# Antibody Fv variants against an archaeal HTH domain-containing protein

The target is an HTH domain-containing protein from an Altiarchaeales archaeon.

Target sequence: MKSELSPIDNAIVKTIKDARRPISTYKLAKETKLSWSTVNSHCYKLKSFGILDMMSKRTPFGQKKMLWSVVKRR

Starting Fv, with VH and VL each numbered sequentially: VH: QVQLVQSGAEVKKPGASVKVSCKASGYTFTDYFMNWVRQAPGQGLEWMGWIYPDIGRTNYAQKVQGRVTMTADTSTSTAYMDLRSLRSDDTAVYYCARETRTSSPDDYGYRFVWGQGTTVTVSS VL: DIVMTQTPLSLSVTPGQPASISCKSSQSLLDSDGFTYLYWYLQKPGQPPQLLIYEASNRASGVPDRFSGSGSGTDFTLKISRVEAEDVGIYYCMQDLDDRYTFGQGTKVEIK

The two are predicted to dock like this:
Amino acid sequence: MKSELSPIDNAIVKTIKDARRPISTYKLAKETKLSWSTVNSHCYKLKSFGILDMMSKRTPFGQKKMLWSVVKRR
Amino acid sequence: QVQLVQSGAEVKKPGASVKVSCKASGYTFTDYFMNWVRQAPGQGLEWMGWIYPDIGRTNYAQKVQGRVTMTADTSTSTAYMDLRSLRSDDTAVYYCARETRTSSPDDYGYRFVWGQGTTVTVSS
Amino acid sequence: DIVMTQTPLSLSVTPGQPASISCKSSQSLLDSDGFTYLYWYLQKPGQPPQLLIYEASNRASGVPDRFSGSGSGTDFTLKISRVEAEDVGIYYCMQDLDDRYTFGQGTKVEIK
């Protein structure tokens, strides 16, 4: 099936692409003015399409956070 | 291997301009932010700005805002830093520095690959 | 721009003794994502700066465990538990909270 990027998908990708560093689901929701759950579901869809990459980091208090970036070529 | 090769030393008079080049190789030039950092003799490091070559977006340090223009030529994988209205306190070694950003959890990309430096001397 | 203030600016240490370097930022470096965007670099003589500590307290890969970073908000400390001859150089704190790097003035560490 051809990938069909919604306006929401495009806003998310643009926000991540323009960020200098990987961006959390929470911050992405704030920047796009979308709910956390909406952003989360769209990010996983975009990851399945090979458009986004996902990584995790731990905060100093041990909380594991998922961070999003655009897939980069080597 | 990632390499950043900068243009040669420059001697300028106050009020002139200088344009320093930084030719990148060994990686996808448009995928990484390129920084410019200078170091005056006997002084510490001073960040001047960055460019994101993919879209030409820039961000400049407040101290040089209005006097600096950073550009990138994606066809030659070369970044440029143009500093205008030179003053004697602009005498420094100017470095380009690429962020080493990876998806690995090891260091999250704050290791830099540095160019060899370009000495700019501004004297009357 | 966020101002980074290091103290001391120069430090002369007997080999094997501890060293401590302070860095203060003009505003909190804790972002809403829960990370603190404070970094420590060492510039050895004739070399480019190399990363020691990322996100205030994490040692970069390959950095000896005698280096440690601590602090939060606006006050940060780099400690070297036992200074060795290879540790000489200029130490910088650096922030990246606002996509506009700023460095501290640098702390020159010498062996006495």
């Amino acid at each position: 099936m051809k990938s069909e990027l919604s306006p929401i998908d495009n806003a998310i990708v643009k926000t991540i692409k323009d960020a200098r560093r990987p961006i959390s689901t929470y911050k992405l929701a704030k920047e796009t003015k979308l709910s956390w759950s909406t952003v989360n579901s769209h990010c996983y869809k975009l990851k399945s399409f090979g458009i986004l990459d996902m990584m995790s980091k731990r905060t100093p208090f041990g909380q594991k956070k998922m961070l999003w970036s655009v897939v980069k070529r080597r | 291997q990632v390499q950043l090769v900068q243009s040669g030393a420059e001697v300028k008079k106050p009020g002139a301009s200088v344009k320093v080049s930084c030719k990148a190789s060994g990686y996808t030039f448009t995928d990484y932010f390129m920084n410019w950092v200078r170091q005056a003799p006997g002084q510490g490091l001073e960040w001047m700005g960055w460019i994101y070559p993919d879209i030409g977006r820039t961000n400049y340090a407040q101290k040089v805002q209005g006097r600096v223009t950073m550009t990138a030529d994606t066809s030659t994988s070369t970044a440029y830093m143009d500093l205008r209205s030179l003053r004697s306190d602009d005498t420094a070694v100017y470095y380009c520095a690429r962020e080493t950003r990876t998806s690995s959890p090891d260091d999250y990309g704050y290791r830099f690959v540095w160019g060899q430096g370009t000495t700019v001397t501004v004297s009357s | 721009d966020i101002v980074m203030t290091q103290t001391p600016l120069s430090l002369s240490v007997t080999p094997g003794q501890p060293a401590s370097i302070s860095c203060k930022s003009s505003q909190s470096l804790l972002d809403s994502d829960g990370f603190t965007y404070l970094y420590w670099y060492l510039q050895k003589p004739g070399q480019p700066p190399q990363l020691l500590i990322y996100e205030a307290s994490n040692r970069a890969s390959g950095v000896p465990d005698r280096f440690s970073g601590s602090g939060s908000g606006t006050d940060f400390t780099l400690k070297i538990s036992r200074v060795e001859a290879e540790d000489v150089g200029i130490y910088y704190c650096m922030q990246d909270l606002d996509d506009r790097y700023t460095f501290g003035q640098g702390t020159k560490v010498e062996i006495k």

All structures and binding outcomes here are computed, and none is measured.

## VH serine 103 to threonine

Ser103, in CDR-H3 of the starting template, has no steady target contact. The substitution is predicted to leave binding about unchanged, and the template stays. Thr103 meets target Asp53, but VL Asp31 loses its salt bridge to target Arg21, so gains and losses may cancel.

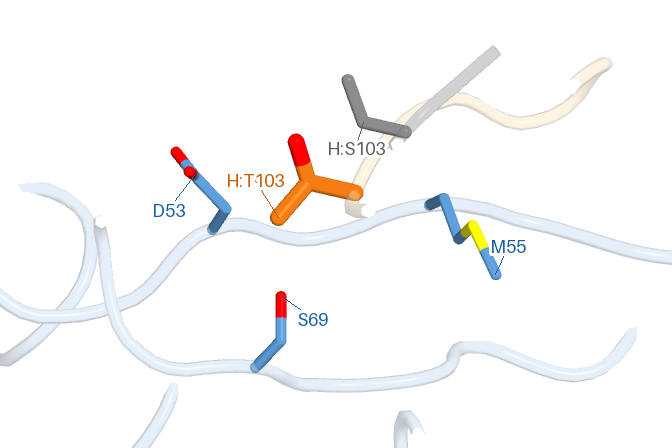
VH serine 103 to threonine with target Asp53, Met55 and Ser69; old side chains are gray, new ones orange and target residues blue. The close-ups each come from a single predicted structure, whose polar contacts are dashed; only those that persist from model to model count as bonds in the text.

## VH aspartate 31 to threonine; VL aspartate 33 to tryptophan and glutamate 55 to lysine

VH Asp31 and VL Asp33 hydrogen-bond through backbone to target Lys72 and Lys65, respectively, while VL Glu55 pairs with target Lys57. Predicted binding falls far below the template's. No reliable pose emerges, but removing acids and adding a lysine probably suits this basic surface poorly.

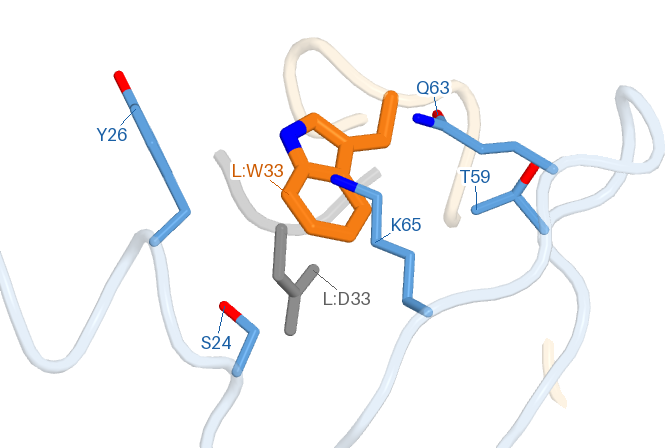
VL aspartate 33 to tryptophan, laid onto the earlier pose, with target Ser24, Tyr26 and Lys65.

## VH phenylalanine 33 to leucine and tyrosine 108 to tryptophan; VL leucine 97 to valine

VH Phe33 (CDR-H1) rests against target Arg20, VH Tyr108 (CDR-H3) covers target Met55 and Lys57, and VL Leu97 grazes target Arg21. The substitutions produce weaker predicted binding. The pose is too uncertain for contacts to explain why.

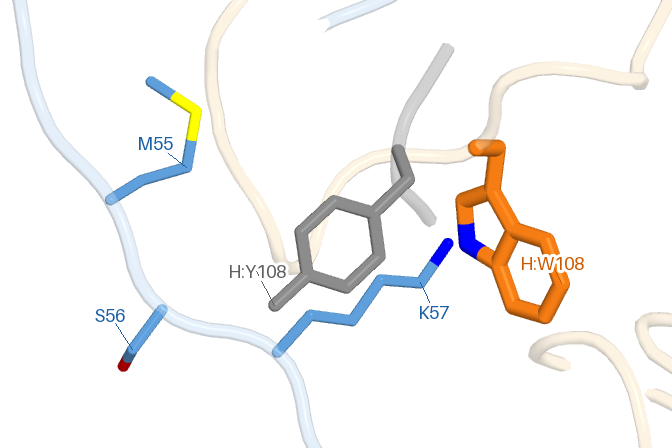
VH tyrosine 108 to tryptophan with target Met55, Ser56 and Lys57.

## VH tyrosine 52 to asparagine and tyrosine 108 to isoleucine; VL alanine 56 to valine

VH Tyr52 (CDR-H2) brushes target Lys17, VH Tyr108 lies against target Met55 and Lys57, and VL Ala56 has no steady contact. The variant is predicted to bind more tightly and becomes the template.

Asn52 hydrogen-bonds to target Asp18, which VH Phe33 now also reaches, while Ile108 and Val56 make no lasting contact. A compact amide plausibly suits Asp18 better than a bulky ring, although its contribution is not isolated.

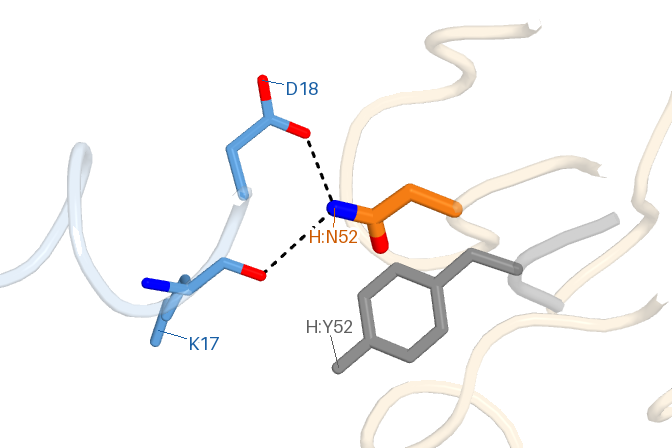
VH tyrosine 52 to asparagine with target Lys17 and Asp18.

## VH tyrosine 27 to aspartate and phenylalanine 33 to tyrosine; VL glutamate 55 to glutamine

VH Tyr27 skims target Arg74, VH Phe33 contacts target Asp18 and Arg20, and VL Glu55 pairs with target Lys57. The resulting binder is predicted to grip less firmly than the template.

Asp27 has no steady contact, and Tyr33 keeps Arg20 while hydrogen-bonding to the Asp18 backbone. Gln55 reduces the Lys57 salt bridge to a neutral hydrogen bond, one possible cost.

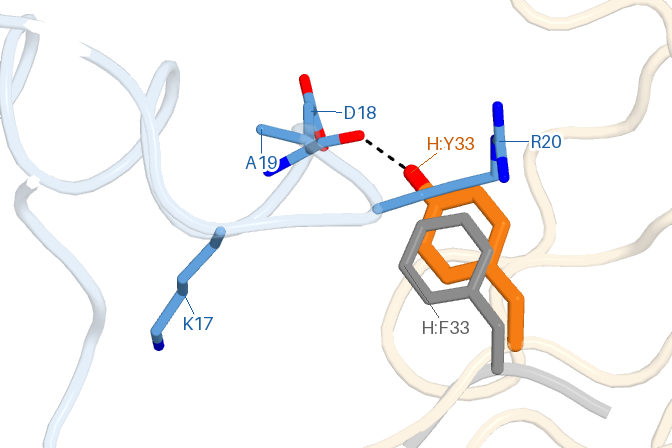
VH phenylalanine 33 to tyrosine with target Asp18, Ala19 and Arg20.

## VH threonine 28 to tyrosine and arginine 101 to tyrosine; VL tyrosine 39 to glutamine

VH Thr28 (CDR-H1) just reaches target Arg73 and Arg74. VH Arg101 (CDR-H3) lies against target Arg20 and Arg21, bonding to the Arg20 backbone, and VL Tyr39 has no steady contact. Predicted binding improves, and all three substitutions enter the template.

Tyr28 settles against Arg73 and Arg74. Tyr101 bonds to the backbone of Arg20 and Arg21 and contacts target Pro22, while Gln39 stays off the target. The rings probably offer the arginines broad surfaces, and replacing Arg101 may relieve charge repulsion.

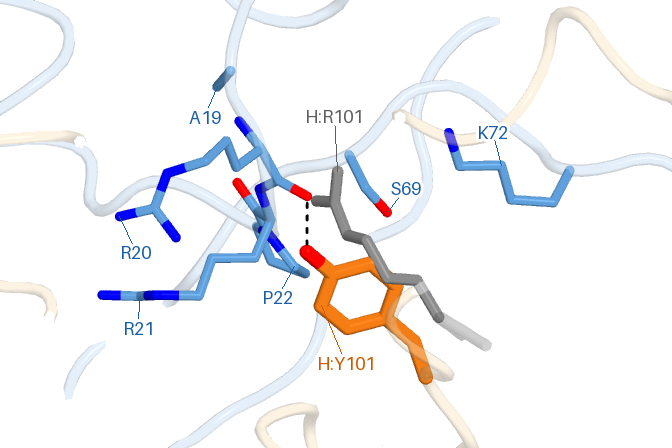
VH arginine 101 to tyrosine with target Arg20, Arg21 and Pro22.

## VH asparagine 52 to leucine; VL serine 32 to glutamate and phenylalanine 35 to tyrosine

VH Asn52 bonds to target Asp18. In CDR-L1, Ser32 grazes target Tyr26, and Phe35 covers target Lys57, Arg58, Thr59 and Lys65. The prediction is reduced binding.

Glu32 gains a salt bridge to target Lys30, and Tyr35 bonds to the Lys57 backbone but covers less. Leu52 cannot hydrogen-bond to Asp18, and VH Ile55 also loses that residue, which may outweigh the gains.

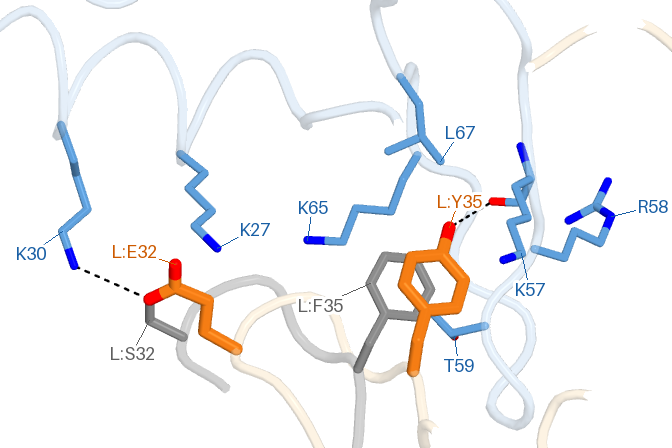
VL phenylalanine 35 to tyrosine and serine 32 to glutamate with target Lys30, Lys57 and Thr59.

## VH phenylalanine 33 to alanine and tyrosine 101 to arginine; VL serine 32 to isoleucine

VH Phe33 spans target Asp18 to Arg20, VH Tyr101 engages target Arg20 to Pro22, and VL Ser32 brushes target Tyr26. Predicted binding is down against the template.

Ile32 contacts target Tyr26, Lys27 and Lys30, but neither Ala33 nor Arg101 holds the target steadily. Losing both rings around the Arg20 loop is the likely cost.

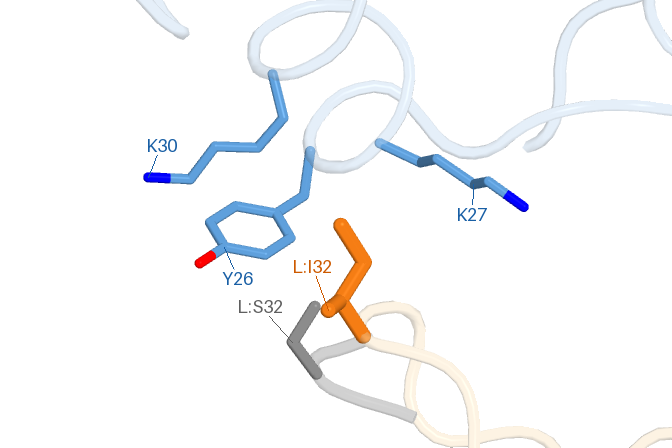
VL serine 32 to isoleucine with target Tyr26, Lys27 and Lys30.

## VH asparagine 52 to glycine and isoleucine 55 to valine; VL aspartate 99 to methionine

VH Asn52 and Ile55 both engage target Asp18, and VL Asp99 (CDR-L3) pairs with target Arg20. These substitutions give weaker predicted binding.

The smaller Gly52 and Val55 lose contact, and Met99 touches Asp18 in place of the salt bridge. VH Phe33 also loses Asp18, suggesting that the cluster around it loosens.

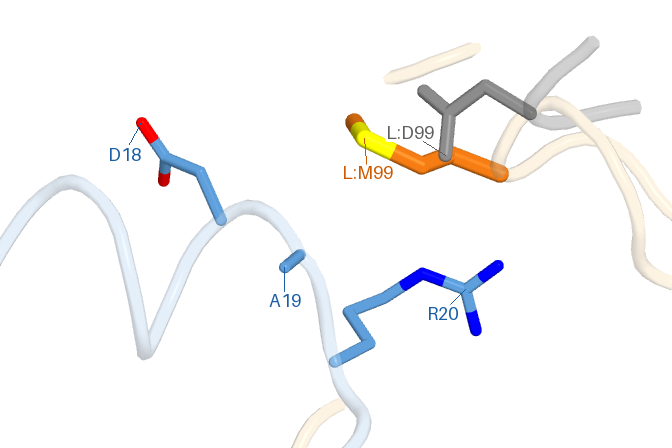
VL aspartate 99 to methionine with target Asp18, Ala19 and Arg20.

## VH tyrosine 28 to threonine, phenylalanine 33 to glutamate and aspartate 54 to glutamate

Tyr28 lies against target Arg73 and Arg74, Phe33 spans target Asp18 to Arg20, and Asp54 skims target Lys17. The variant is predicted to bind far more loosely than the template. Without a dependable pose the cause is uncertain, but both rings are gone and Glu33 could repel Asp18.

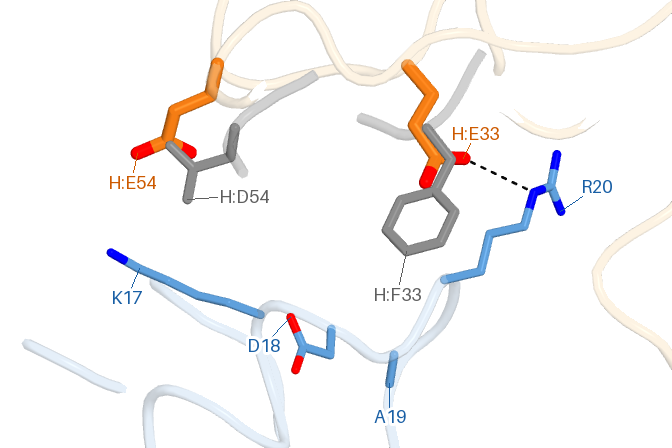
VH phenylalanine 33 to glutamate and aspartate 54 to glutamate with target Lys17, Asp18 and Arg20.

## VH tyrosine 28 to leucine, tryptophan 50 to proline and arginine 57 to lysine

Tyr28 contacts target Arg73 and Arg74. In CDR-H2, Trp50 meets target Arg20, and Arg57 holds target Asp18 by both side chain and backbone. The modelled grip is less firm than the template's.

Leu28 reaches only Arg73, Pro50 still touches Arg20, and Lys57 keeps only the salt bridge. VH Asn52 also loses its Asp18 bond, so several small losses probably accumulate.

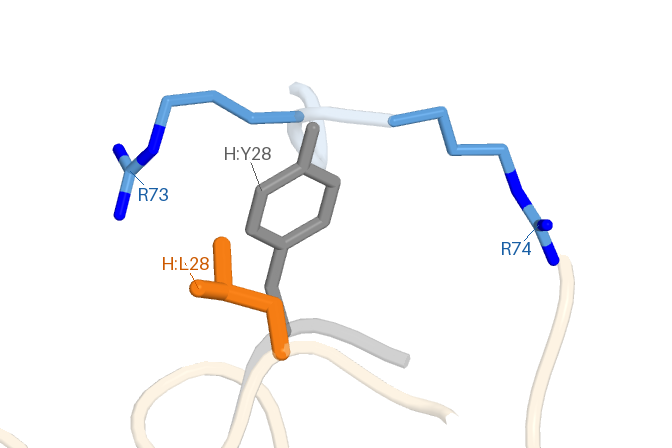
VH tyrosine 28 to leucine with target Arg73 and Arg74.

## VH phenylalanine 33 to glutamine

Phe33 lies across target Asp18, Ala19 and Arg20. Relative to the template, predicted binding deteriorates.

Gln33 retains only Arg20, and VH Asn52 loses its bond to Asp18. This lone substitution shows that position 33 matters, probably because the phenyl ring both covers this stretch and supports neighboring contacts.

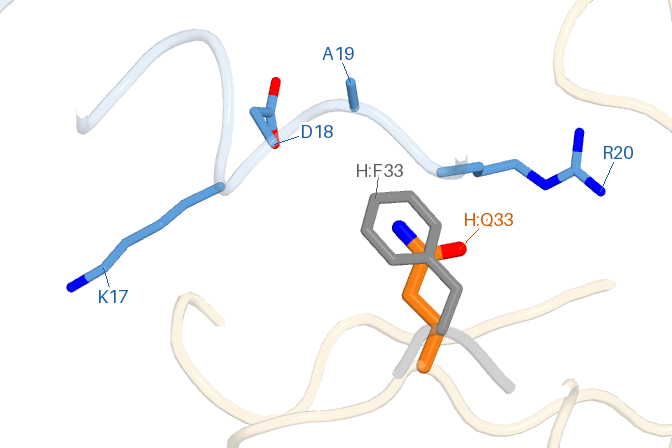
VH phenylalanine 33 to glutamine with target Asp18, Ala19 and Arg20.

## VH tyrosine 28 to serine, aspartate 31 to asparagine and asparagine 52 to leucine

Tyr28 contacts target Arg73 and Arg74, Asp31 bonds to target Lys72 and pairs with Arg73, and Asn52 bonds to target Asp18. The prediction is sharply reduced binding.

Ser28 only grazes Arg73, neutral Asn31 keeps Lys72 but loses the salt bridge, and Leu52 again lacks the Asp18 bond. Weakening two separate patches may explain the size of the drop.

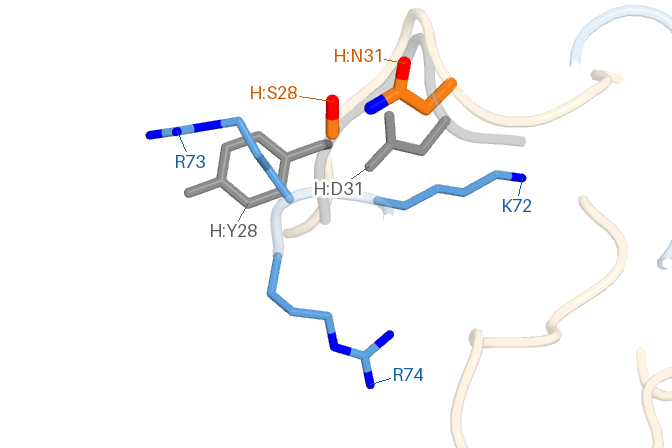
VH aspartate 31 to asparagine and tyrosine 28 to serine with target Lys72, Arg73 and Arg74.

## VH glycine 109 to glutamate

Gly109, in CDR-H3, has no steady target contact. Predicted binding is up, and the variant becomes the template.

Glu109 makes no steady contact either, but VH Tyr101 and Ser103 now meet target Met55, and Tyr101 hydrogen-bonds to target Ser69. The effect appears indirect: replacing flexible glycine may reshape the loop, and the negative charge may complement the basic target.

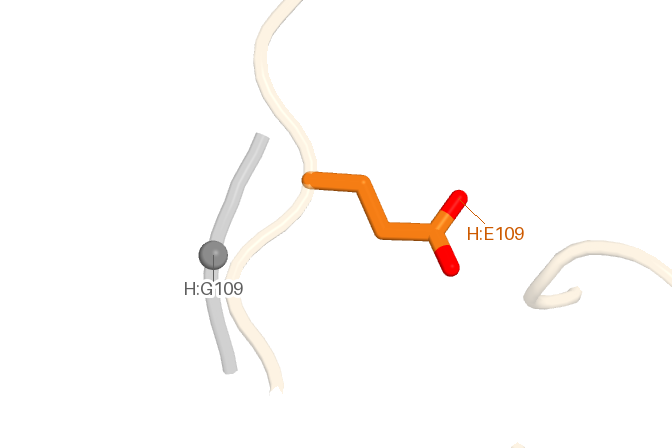
VH glycine 109 to glutamate, with the old binder laid onto the new pose and no target residue close enough to draw.

## VH tyrosine 28 to arginine, arginine 57 to serine and tyrosine 110 to aspartate

Tyr28 contacts target Arg73 and Arg74, Arg57 holds target Asp18, and Tyr110 (CDR-H3) rests against target Arg21 and Pro22. The substitutions produce much weaker predicted binding.

Arg28 brings positive charge beside Arg73, which VH Thr30 and Asp31 release, and Ser57 loses Asp18. Asp110 gains a salt bridge to target Lys57, apparently too little to compensate.

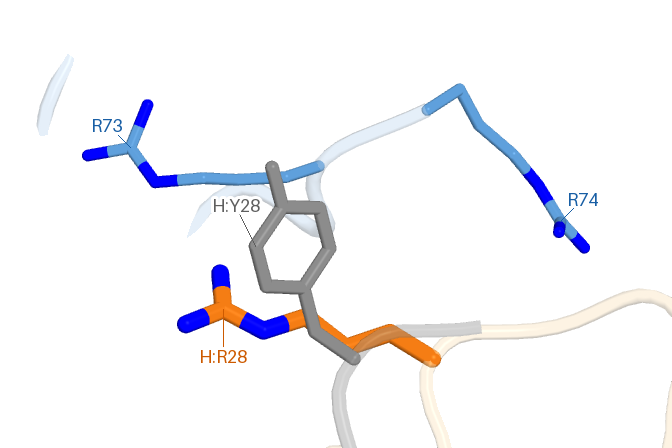
VH tyrosine 28 to arginine with target Arg73 and Arg74.

## VH tyrosine 101 to isoleucine, serine 104 to tyrosine and aspartate 106 to threonine

Within CDR-H3, Tyr101 engages target Pro22, Met55 and Ser69, and Ser104 brushes target Ser56. Asp106 hydrogen-bonds to target Ser56 and the Arg58 backbone, and forms salt bridges with target Arg58 and Lys64. The variant is predicted to bind more loosely.

Ile101 keeps only Pro22, Tyr104 has no steady contact, and Thr106 merely skims target Lys57, which VH Asp107 no longer pairs with. The loop seems to lose its hold on the target strand.

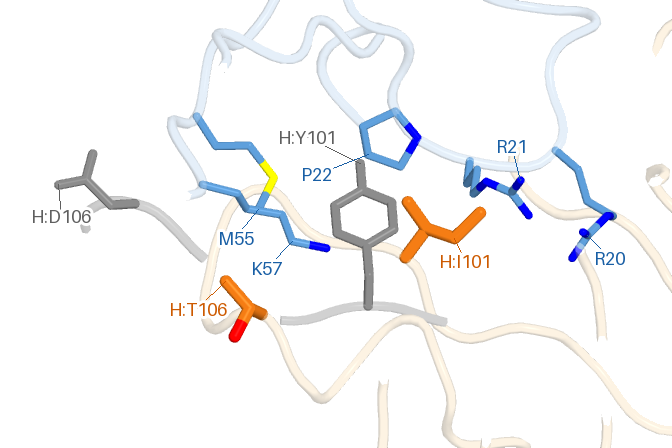
VH aspartate 106 to threonine and tyrosine 101 to isoleucine, with the old binder laid onto the new pose, near target Pro22, Met55 and Lys57.

## VH phenylalanine 33 to isoleucine and aspartate 106 to glutamate; VL aspartate 99 to histidine

VH Phe33 spans target Asp18 to Arg20, VH Asp106 holds target Ser56, Arg58 and Lys64, and VL Asp99 pairs with target Arg20. The predicted grip is far less firm than the template's.

Ile33 retains only Arg20, and His99 trades the salt bridge for a backbone hydrogen bond. Glu106 keeps its charge yet only grazes target Lys57 and Arg58, suggesting that aspartate's geometry matters too.

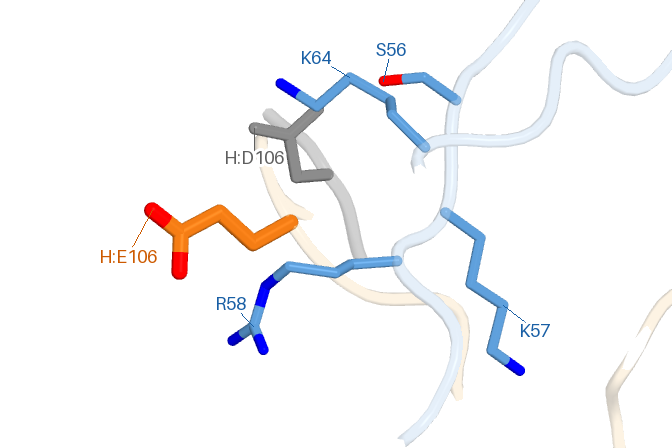
VH aspartate 106 to glutamate with target Ser56, Lys57, Arg58 and Lys64.

## Final design and target preferences

The best design is the template established by VH glycine 109 to glutamate. It also carries VH Tyr28, Asn52, Tyr101 and Ile108, and VL Gln39 and Val56. It has a confidently modelled interface and is predicted to bind far better than the starting Fv.

Final sequences: VH: QVQLVQSGAEVKKPGASVKVSCKASGYYFTDYFMNWVRQAPGQGLEWMGWINPDIGRTNYAQKVQGRVTMTADTSTSTAYMDLRSLRSDDTAVYYCARETYTSSPDDIEYRFVWGQGTTVTVSS VL: DIVMTQTPLSLSVTPGQPASISCKSSQSLLDSDGFTYLQWYLQKPGQPPQLLIYEVSNRASGVPDRFSGSGSGTDFTLKISRVEAEDVGIYYCMQDLDDRYTFGQGTKVEIK

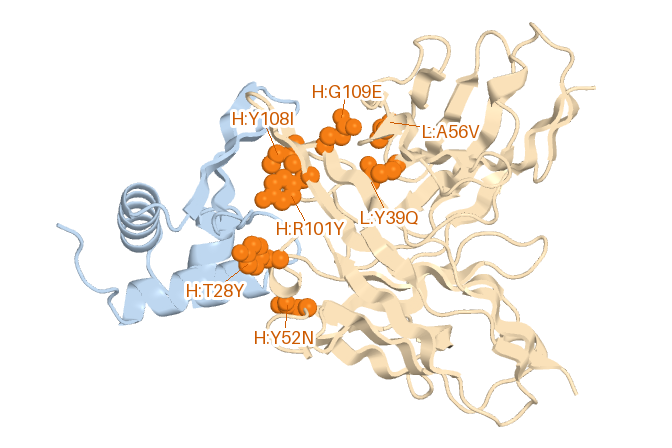
The final complex, with the target pale blue, the binder pale orange and side chains that differ from the start as orange spheres.

The predictions favor aromatic rings and acids around the target's Arg20 loop. VH Phe33, Trp50, Tyr101 and Tyr110 and VL Tyr101 supply the rings, while VH Glu99 and VL Asp96 and Asp99 supply salt bridges. The neighboring target Asp18 is best served by hydrogen-bond donors, VH Asn52 and Arg57, with Ile55 alongside.

Target Lys72 to Arg74 favor a ring at VH 28 and an acid at VH 31. Along the target strands, the preferred partners are aspartates at VH 106 and 107, acids at VL 33 and 55, and phenylalanine at VL 35, with VH Glu109 apparently helping indirectly.

The predictions argue against replacing VH Phe33, shrinking the other contacting rings, removing paired acids, lengthening VH Asp106 or placing positive charge beside target arginines. Most of these preferences are inferred from combined substitutions; among them, only the effects of glutamine at VH 33 and glutamate at VH 109 are isolated.